Mutating a nanobody against a Gemmata helix-turn-helix protein

The target, a helix-turn-helix domain-containing protein from Gemmata, or possibly one domain of it: MPTVPQIPLPAGDRWMQTRELAQLFGLNAETINRWRRTGRLKGYPVGKMFWYKRSDVNVLLEAMKLPTI

The starting nanobody: QVQLVESGGGLVQAGGSLRLSCAASGSVSGINLMGWYRQAPGKQRDFLAVISRIGITDYADSVKGRFTISRDNAKNTAYLQMNSLKVEDTAVYYCAADSLYPPLTRYWGQGTQVTVSS

A model of the two together, with the target as the first chain:
């Protein structure tokens, strides 16, 4: 049972895990982790896992001129 | 069972350019990510660039701005355009492809030598 970050999200936003992002984009965890480490995408730690806001992912996608999710 | 064949390596003077190609064959429908790595003598294999099926890219800081990855999905081929080459770019360059089936499976090419002379 994964525990999401204890940060309230606006209506319409949701938490996403690294693996979900990798599958969605056809990437790997290595790339998502590199984006987190280099500051391109903010990760929210809970235990040993990182979570991401869909809204932040969409900002990144828009900067790449790609469809949002 | 994916086979990767690199081409385009060779000898080039510093400041020059090369374009590497990596053609994938076999069970290619599961490939979701293609990438380039390199290994200099006495060093570990280093990440350079990756590209997803939908065109999302990422680069190592050391090559950002000089190297460009692209792919042609119809040909199952990835390319690495290398500009402003430096002696420190001398290495064996490897193509990699990551498969969804089975997950966490990476296939490697045999490598192609790039030598940059001063």
């Amino acid at each position: 049972m994964p525990t999401v970050p204890q940060i309230p999200l606006p209506a319409g936003d949701r938490w996403m895990q690294t693996r979900e992002l990798a599958q969605l984009f056809g990437l790997n965890a290595e790339t998502i982790n590199r984006w987190r480490r280099t500051g391109r995408l903010k990760g929210y730690p809970v235990g040993k896992m990182f979570w991401y806001k869909r809204s932040d992912v969409n900002v990144l996608l828009e900067a790449m001129k790609l469809p949002t999710i | 069972q994916v086979q990767l064949v690199e081409s385009g390596g060779g000898l080039v003077q510093a400041g020059g350019s090369l374009r590497l190609s990596c053609a994938a064959s076999g069970s290619v429908s599961g490939i979701n990510l293609m990438g380039w790595y390199r290994q200099a003598p006495g060093k570990q294999r280093d990440f350079l660039a990756v590209i997803s099926r939908i065109g999302i890219t990422d680069y190592a800081d050391s090559v950002k701005g000089r190297f460009t990855i692209s792919r042609d999905n119809a040909k199952n081929t990835a390319y690495l355009q290398m500009n402003s080459l430096k002696v420190e770019d001398t290495a064996v360059y490897y193509c990699a492809a990551d498969s969804l089936y089975p997950p966490l499976t990476r296939y490697w090419g045999q490598g192609t030598q790039v030598t940059v002379s001063s």

The site spans target helices and loops, with hydrophobic F25, L27, W35, M64 and L66, polar N28 and T31, acidic E30, and basic R34 and R40. All three of the nanobody's binding loops, CDR1 to CDR3, reach it. Numbering runs sequentially along each chain rather than by an antibody scheme, and every mutation is in the binder. All structures and outcomes here are predicted, not measured.

1. Problem: Does S52M+D98T improve the starting design's fit to the target? Solution: No, predicted binding worsens. In CDR2, S52 rests against target L27, while CDR3's D98 hydrogen-bonds to target N28. Methionine may crowd the first contact and threonine may miss the second, but the mutant cannot be placed reliably. The start remains the running best.

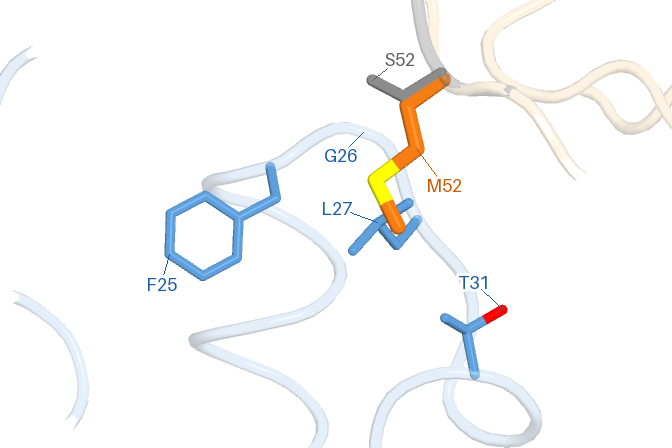
S52M overlaid on the earlier pose near target F25, L27 and T31, with the old side chain gray, the new one orange and target residues blue. Throughout, dashed lines are the polar contacts of just the one model drawn; the text counts only contacts that most of the models share.

2. Problem: Is binding worse or better with S52A+I56V? Solution: Worse, by prediction, with no dependable pose. I56 in CDR2 nestles among target F25, L27, W35, M64 and L66. Valine trims a carbon there, and alanine removes the hydroxyl beside target L27; either loss could matter.

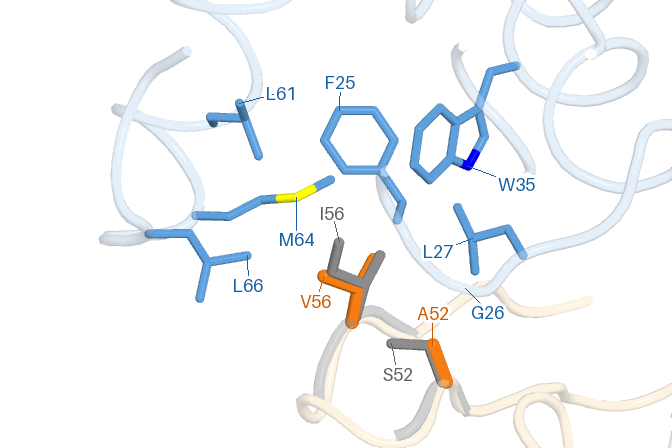
S52A+I56V on the earlier pose, with target F25, L27, W35 and M64.

3. Problem: Is N32G+S52T+D58I beneficial, detrimental or neutral? Solution: Detrimental to modelled binding. D58 in CDR2 forms salt bridges with target R34 and R40, hydrogen-bonds to W35 and touches T31. Isoleucine cannot make those polar bonds, a plausible cause, although the pose is uncertain and both S52 and CDR1's lightly engaged N32 change too.

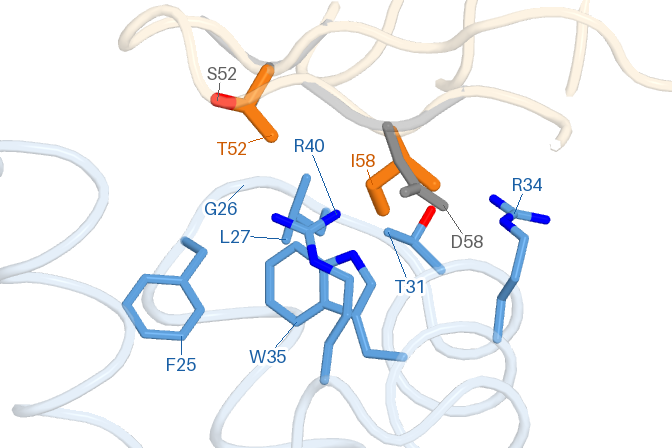
S52T+D58I on the earlier pose, with target L27, R34, W35 and R40.

4. Problem: How would I54G+D58I change the interaction? Solution: It is expected to weaken it. I54 in CDR2 only grazes target F25 and L66, so losing D58's charge is the likelier culprit, though glycine may also loosen the loop. No trustworthy pose emerges.

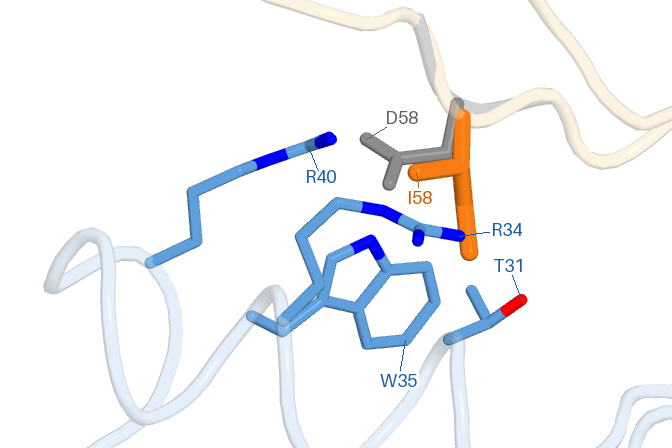
D58I on the earlier pose, with target R34, W35 and R40.

5. Problem: Does N32V+L33H improve complementarity? Solution: No, computed binding worsens, and the new contacts are unclear. In CDR1, N32 skims target G26 and L27, while L33 lies against target L27 and N28. A rigid, polar histidine ring may fit that loop poorly, but valine could share the blame.

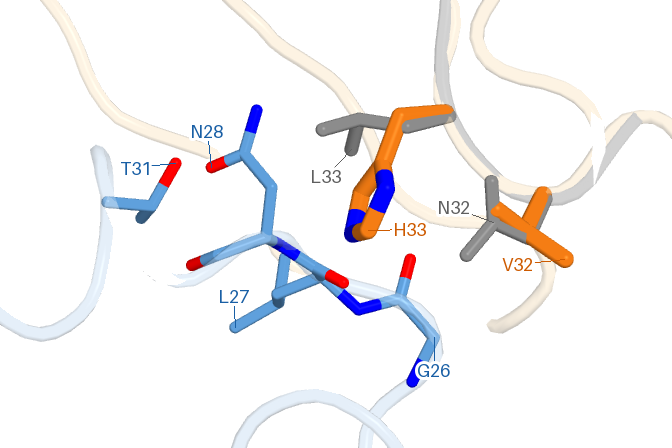
N32V+L33H on the earlier pose, with target G26, L27 and N28.

6. Problem: Is binding worse or better with V50L+D58S? Solution: Predicted to be worse, without a settled placement. Serine is polar but cannot replace D58's salt bridges to the target arginines. Leucine also adds bulk where CDR2's V50 just brushes target T31 and R34.

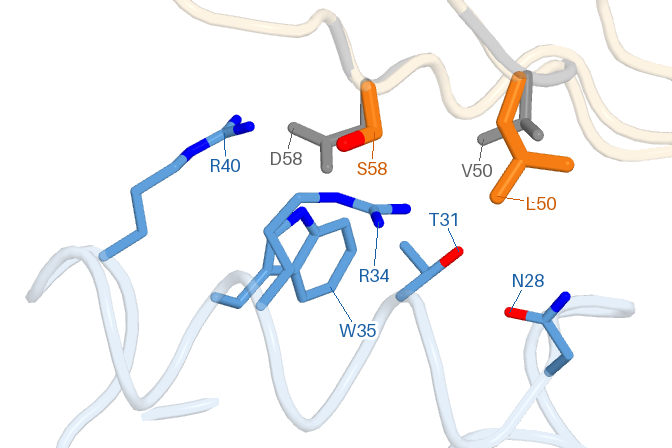
V50L+D58S on the earlier pose, with target T31, R34 and R40.

7. Problem: Which label suits S52I+I56R: beneficial, detrimental or neutral? Solution: Detrimental, in the prediction. Arginine would bring charge into the target's hydrophobic patch, and isoleucine would need more room than serine beside target L27. With no reliable pose, both explanations remain inferences.

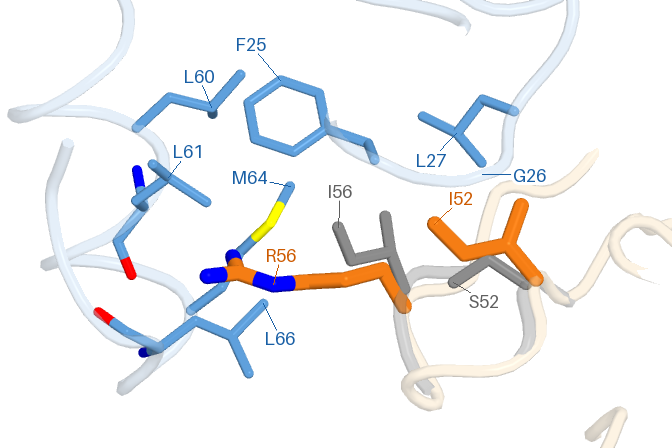
S52I+I56R on the earlier pose, with target F25, L27, M64 and L66.

8. Problem: What would S52N+D58P do to the interaction? Solution: It is predicted to weaken it, leaving the arrangement uncertain. Proline removes the carboxylate facing target R34, W35 and R40 and may distort the backbone, while asparagine enlarges the side chain next to target L27.

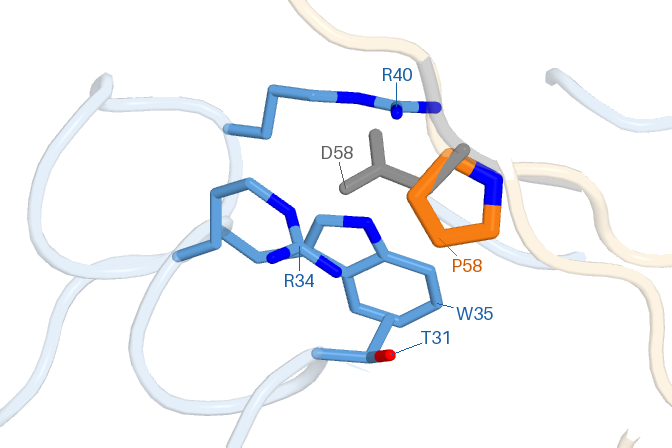
D58P on the earlier pose, with target R34, W35 and R40.

9. Problem: Does N32Y+R106H improve the fit? Solution: No, modelled binding worsens, and no clear pose results. R106 in CDR3 forms a salt bridge with target E30, which shorter, mostly neutral histidine probably cannot sustain. Tyrosine may also be too bulky beside target G26.

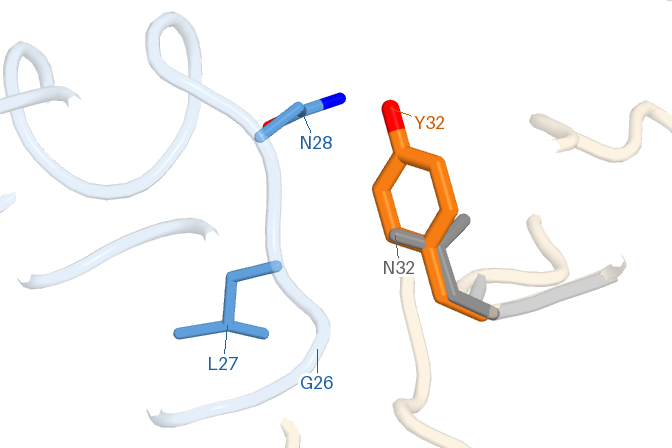
N32Y on the earlier pose, with target G26, L27 and N28.

10. Problem: Is binding worse or better with L33N+I56V+T57W? Solution: Far better, by prediction. N33 keeps leucine's contact with target L27 and adds a hydrogen bond to the target's G26 backbone. V56 retains isoleucine's hydrophobic partners. Where CDR2's T57 hardly reaches target W35 and R40, W57 leans on target M64, plausibly extending the hydrophobic contact. Binder I54 also settles against target F25, while D98 loses its bond to target N28. No single mutation can take the credit, and all three carry forward as the running best.

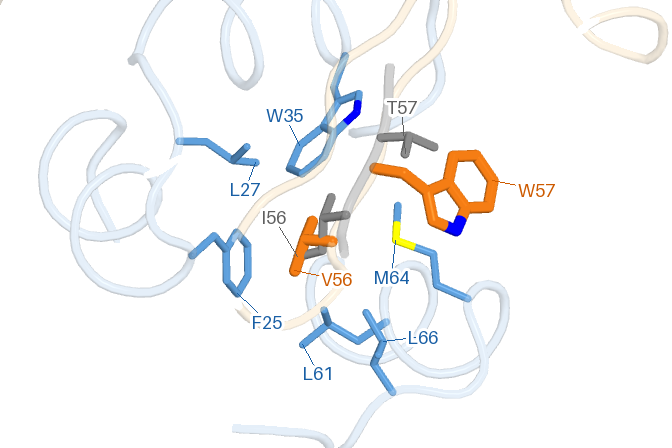
I56V+T57W with target F25, L27, W35, M64 and L66.

11. Problem: On this background, is S52N+D58P beneficial, detrimental or neutral? Solution: Strongly detrimental to predicted binding, with no credible pose. S52 now hydrogen-bonds to the target's F25 backbone, and D58 still bridges both target arginines. The gains elsewhere apparently cannot compensate for replacing this pair.

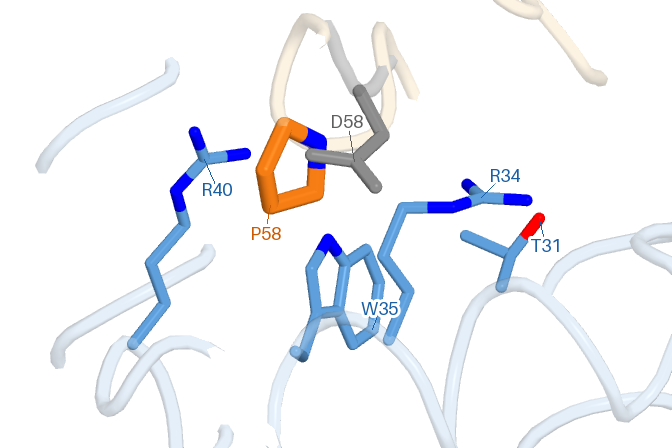
D58P on the earlier pose, with target T31, R34, W35 and R40.

12. Problem: How would N33L+I54F change the interaction? Solution: It is expected to weaken it. F54 touches target G26 as well as F25, and D98 regains its bond to target N28. Yet L33, though contacting target L27 and N28, loses the backbone bond to G26. This suggests that asparagine's bond matters, although I54F may carry its own cost.

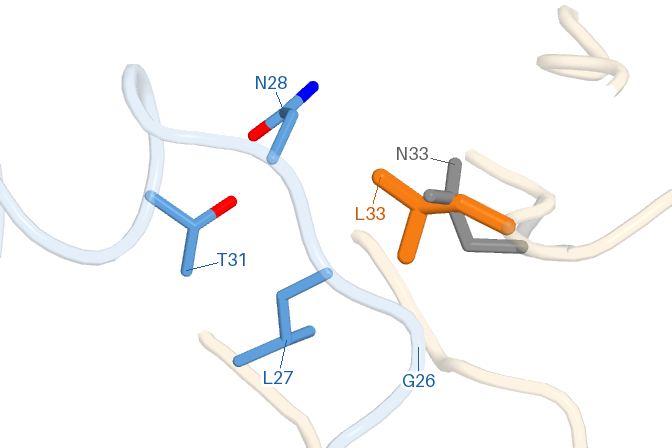
N33L with target G26, L27 and N28.

13. Problem: Does I54L+G55L improve complementarity? Solution: No, computed binding worsens sharply, and the binder's placement is unresolved. I54 rests on target F25, and G55 scarcely meets target L66. Glycine may permit a CDR2 turn that leucine strains, while reshaping position 54 could disturb its packing.

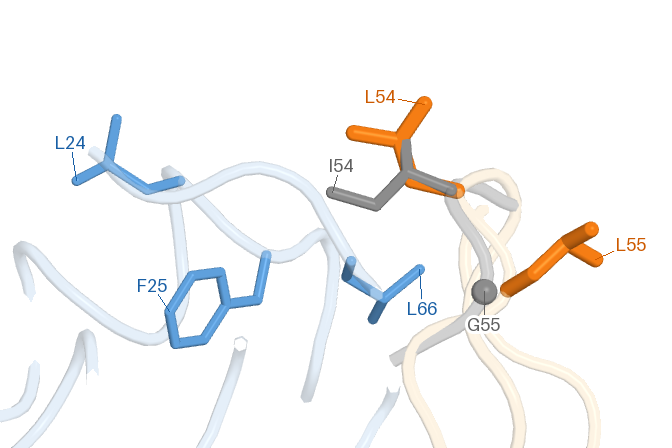
I54L+G55L on the earlier pose, with target L24, F25 and L66.

14. Problem: Is binding worse or better with S52E+Y59I? Solution: Predicted to be far worse, with no dependable pose. Glutamate probably cannot fit where small S52 bonds to the target's F25 backbone. Y59 in CDR2 bonds to target R40 through its own backbone, so isoleucine's effect there would be indirect.

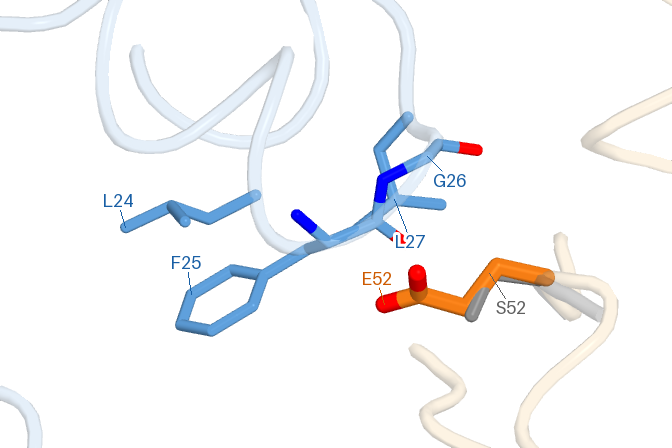
S52E on the earlier pose, with target F25, G26 and L27.

15. Problem: Is V28T+D98S beneficial, detrimental or neutral? Solution: Beneficial to modelled binding. D98 only brushes target N28, whereas S98 hydrogen-bonds to it. Binder N33 gains a bond to the same residue, and CDR3's L100 closes onto target G26 and L27, so the smaller serine may let the loops approach. Binder position 28 in CDR1 makes no lasting contact either way, but could act indirectly. Both mutations join the running best.

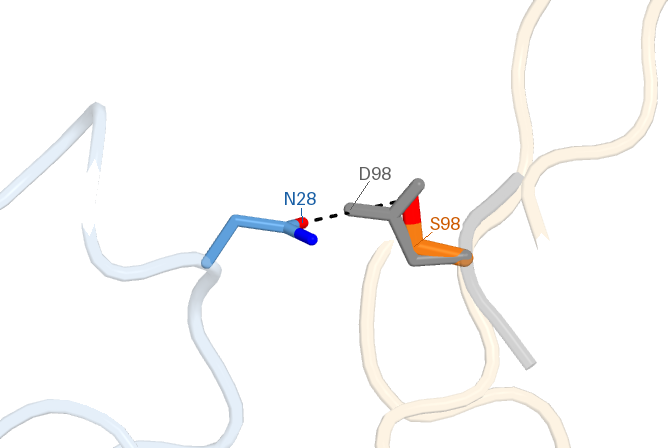
D98S with target N28.

16. Problem: What would N32S+Y101G do to the interaction? Solution: It is predicted to strengthen it. S32 lies against target G26 just as N32 does, and neither tyrosine nor glycine at CDR3 position 101 steadily touches the target. The contacts do not explain the gain. This mutant becomes the running best.

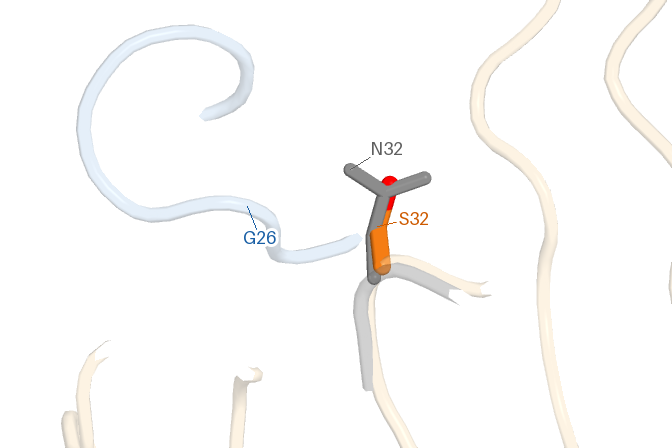
N32S with target G26.

17. Problem: Does Y59K+L104I improve the fit? Solution: No, predicted binding worsens. K59 makes a backbone hydrogen bond to target R40, which Y59 by now only grazes, and CDR3 position 104 still just skims target N28. These contacts show no loss; added positive charge near the target arginine is one possible cost.

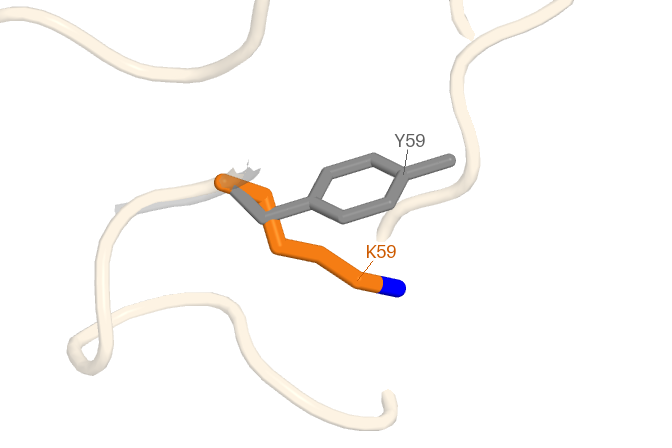
Y59K, with no target residue close enough to draw.

18. Problem: Is binding worse or better with G55T+L100M? Solution: Far worse, as computed, with no reliable placement. L100 covers target G26, L27 and N28, and flexible methionine may fit less snugly. Replacing G55, near target L66, again accompanies a large drop, consistent with a turn that needs glycine.

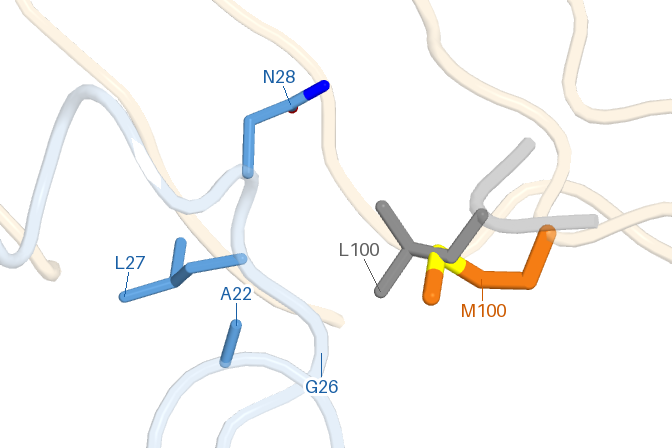
L100M on the earlier pose, with target A22, G26, L27 and N28.

19. Problem: Which label suits D58L+R106G: beneficial, detrimental or neutral? Solution: Detrimental to predicted binding. The salt bridges to target R34, R40 and E30 vanish, and the binder adopts a different pose. L58 meets target R14 and I69, while G106 faintly touches target K65, L66 and P67. The charge pairs probably help set the orientation.

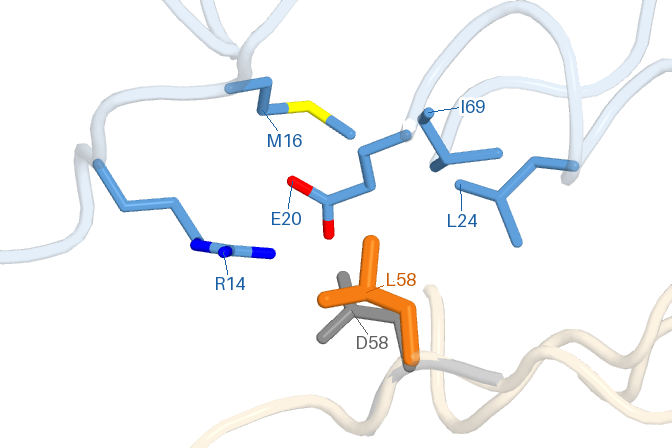
D58L with target R14, M16 and I69, the earlier binder overlaid on the mutant's pose.

The overall best is mutant 16, which carries V28T+N32S+L33N+I56V+T57W+D98S+Y101G. Its interface is confidently modelled, and it is predicted to bind far better than the start.

Its sequence: QVQLVESGGGLVQAGGSLRLSCAASGSTSGISNMGWYRQAPGKQRDFLAVISRIGVWDYADSVKGRFTISRDNAKNTAYLQMNSLKVEDTAVYYCAASSLGPPLTRYWGQGTQVTVSS

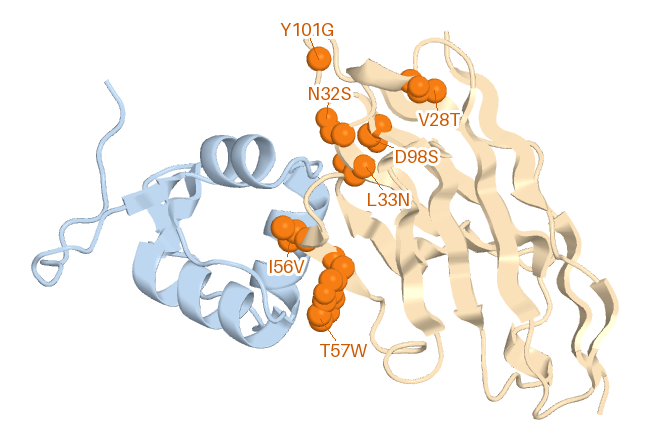
The whole final complex, with the target pale blue, the binder pale orange and side chains that differ from the start as orange spheres.

What does this target want from a binder? The predictions favor hydrophobic side chains against the target's F25, L27, W35, M64 and L66 patch, with binder V56 at the center, supported by V50, I54 and W57. Along target F25 to N28, they favor compact hydrogen-bonding side chains at binder N33, S52 and S98, with S32 and L100 resting alongside. They also favor matched charges: binder D58 facing target R34 and R40, and binder R106 facing target E30. From the framework, F47 lies against target R34 and Y37 hydrogen-bonds to target E30.

The predictions argue against removing those charges, enlarging binder S52, replacing G55, or putting a positive side chain at 56 or 59. Because every mutant combines mutations, each preference for a single position remains an inference.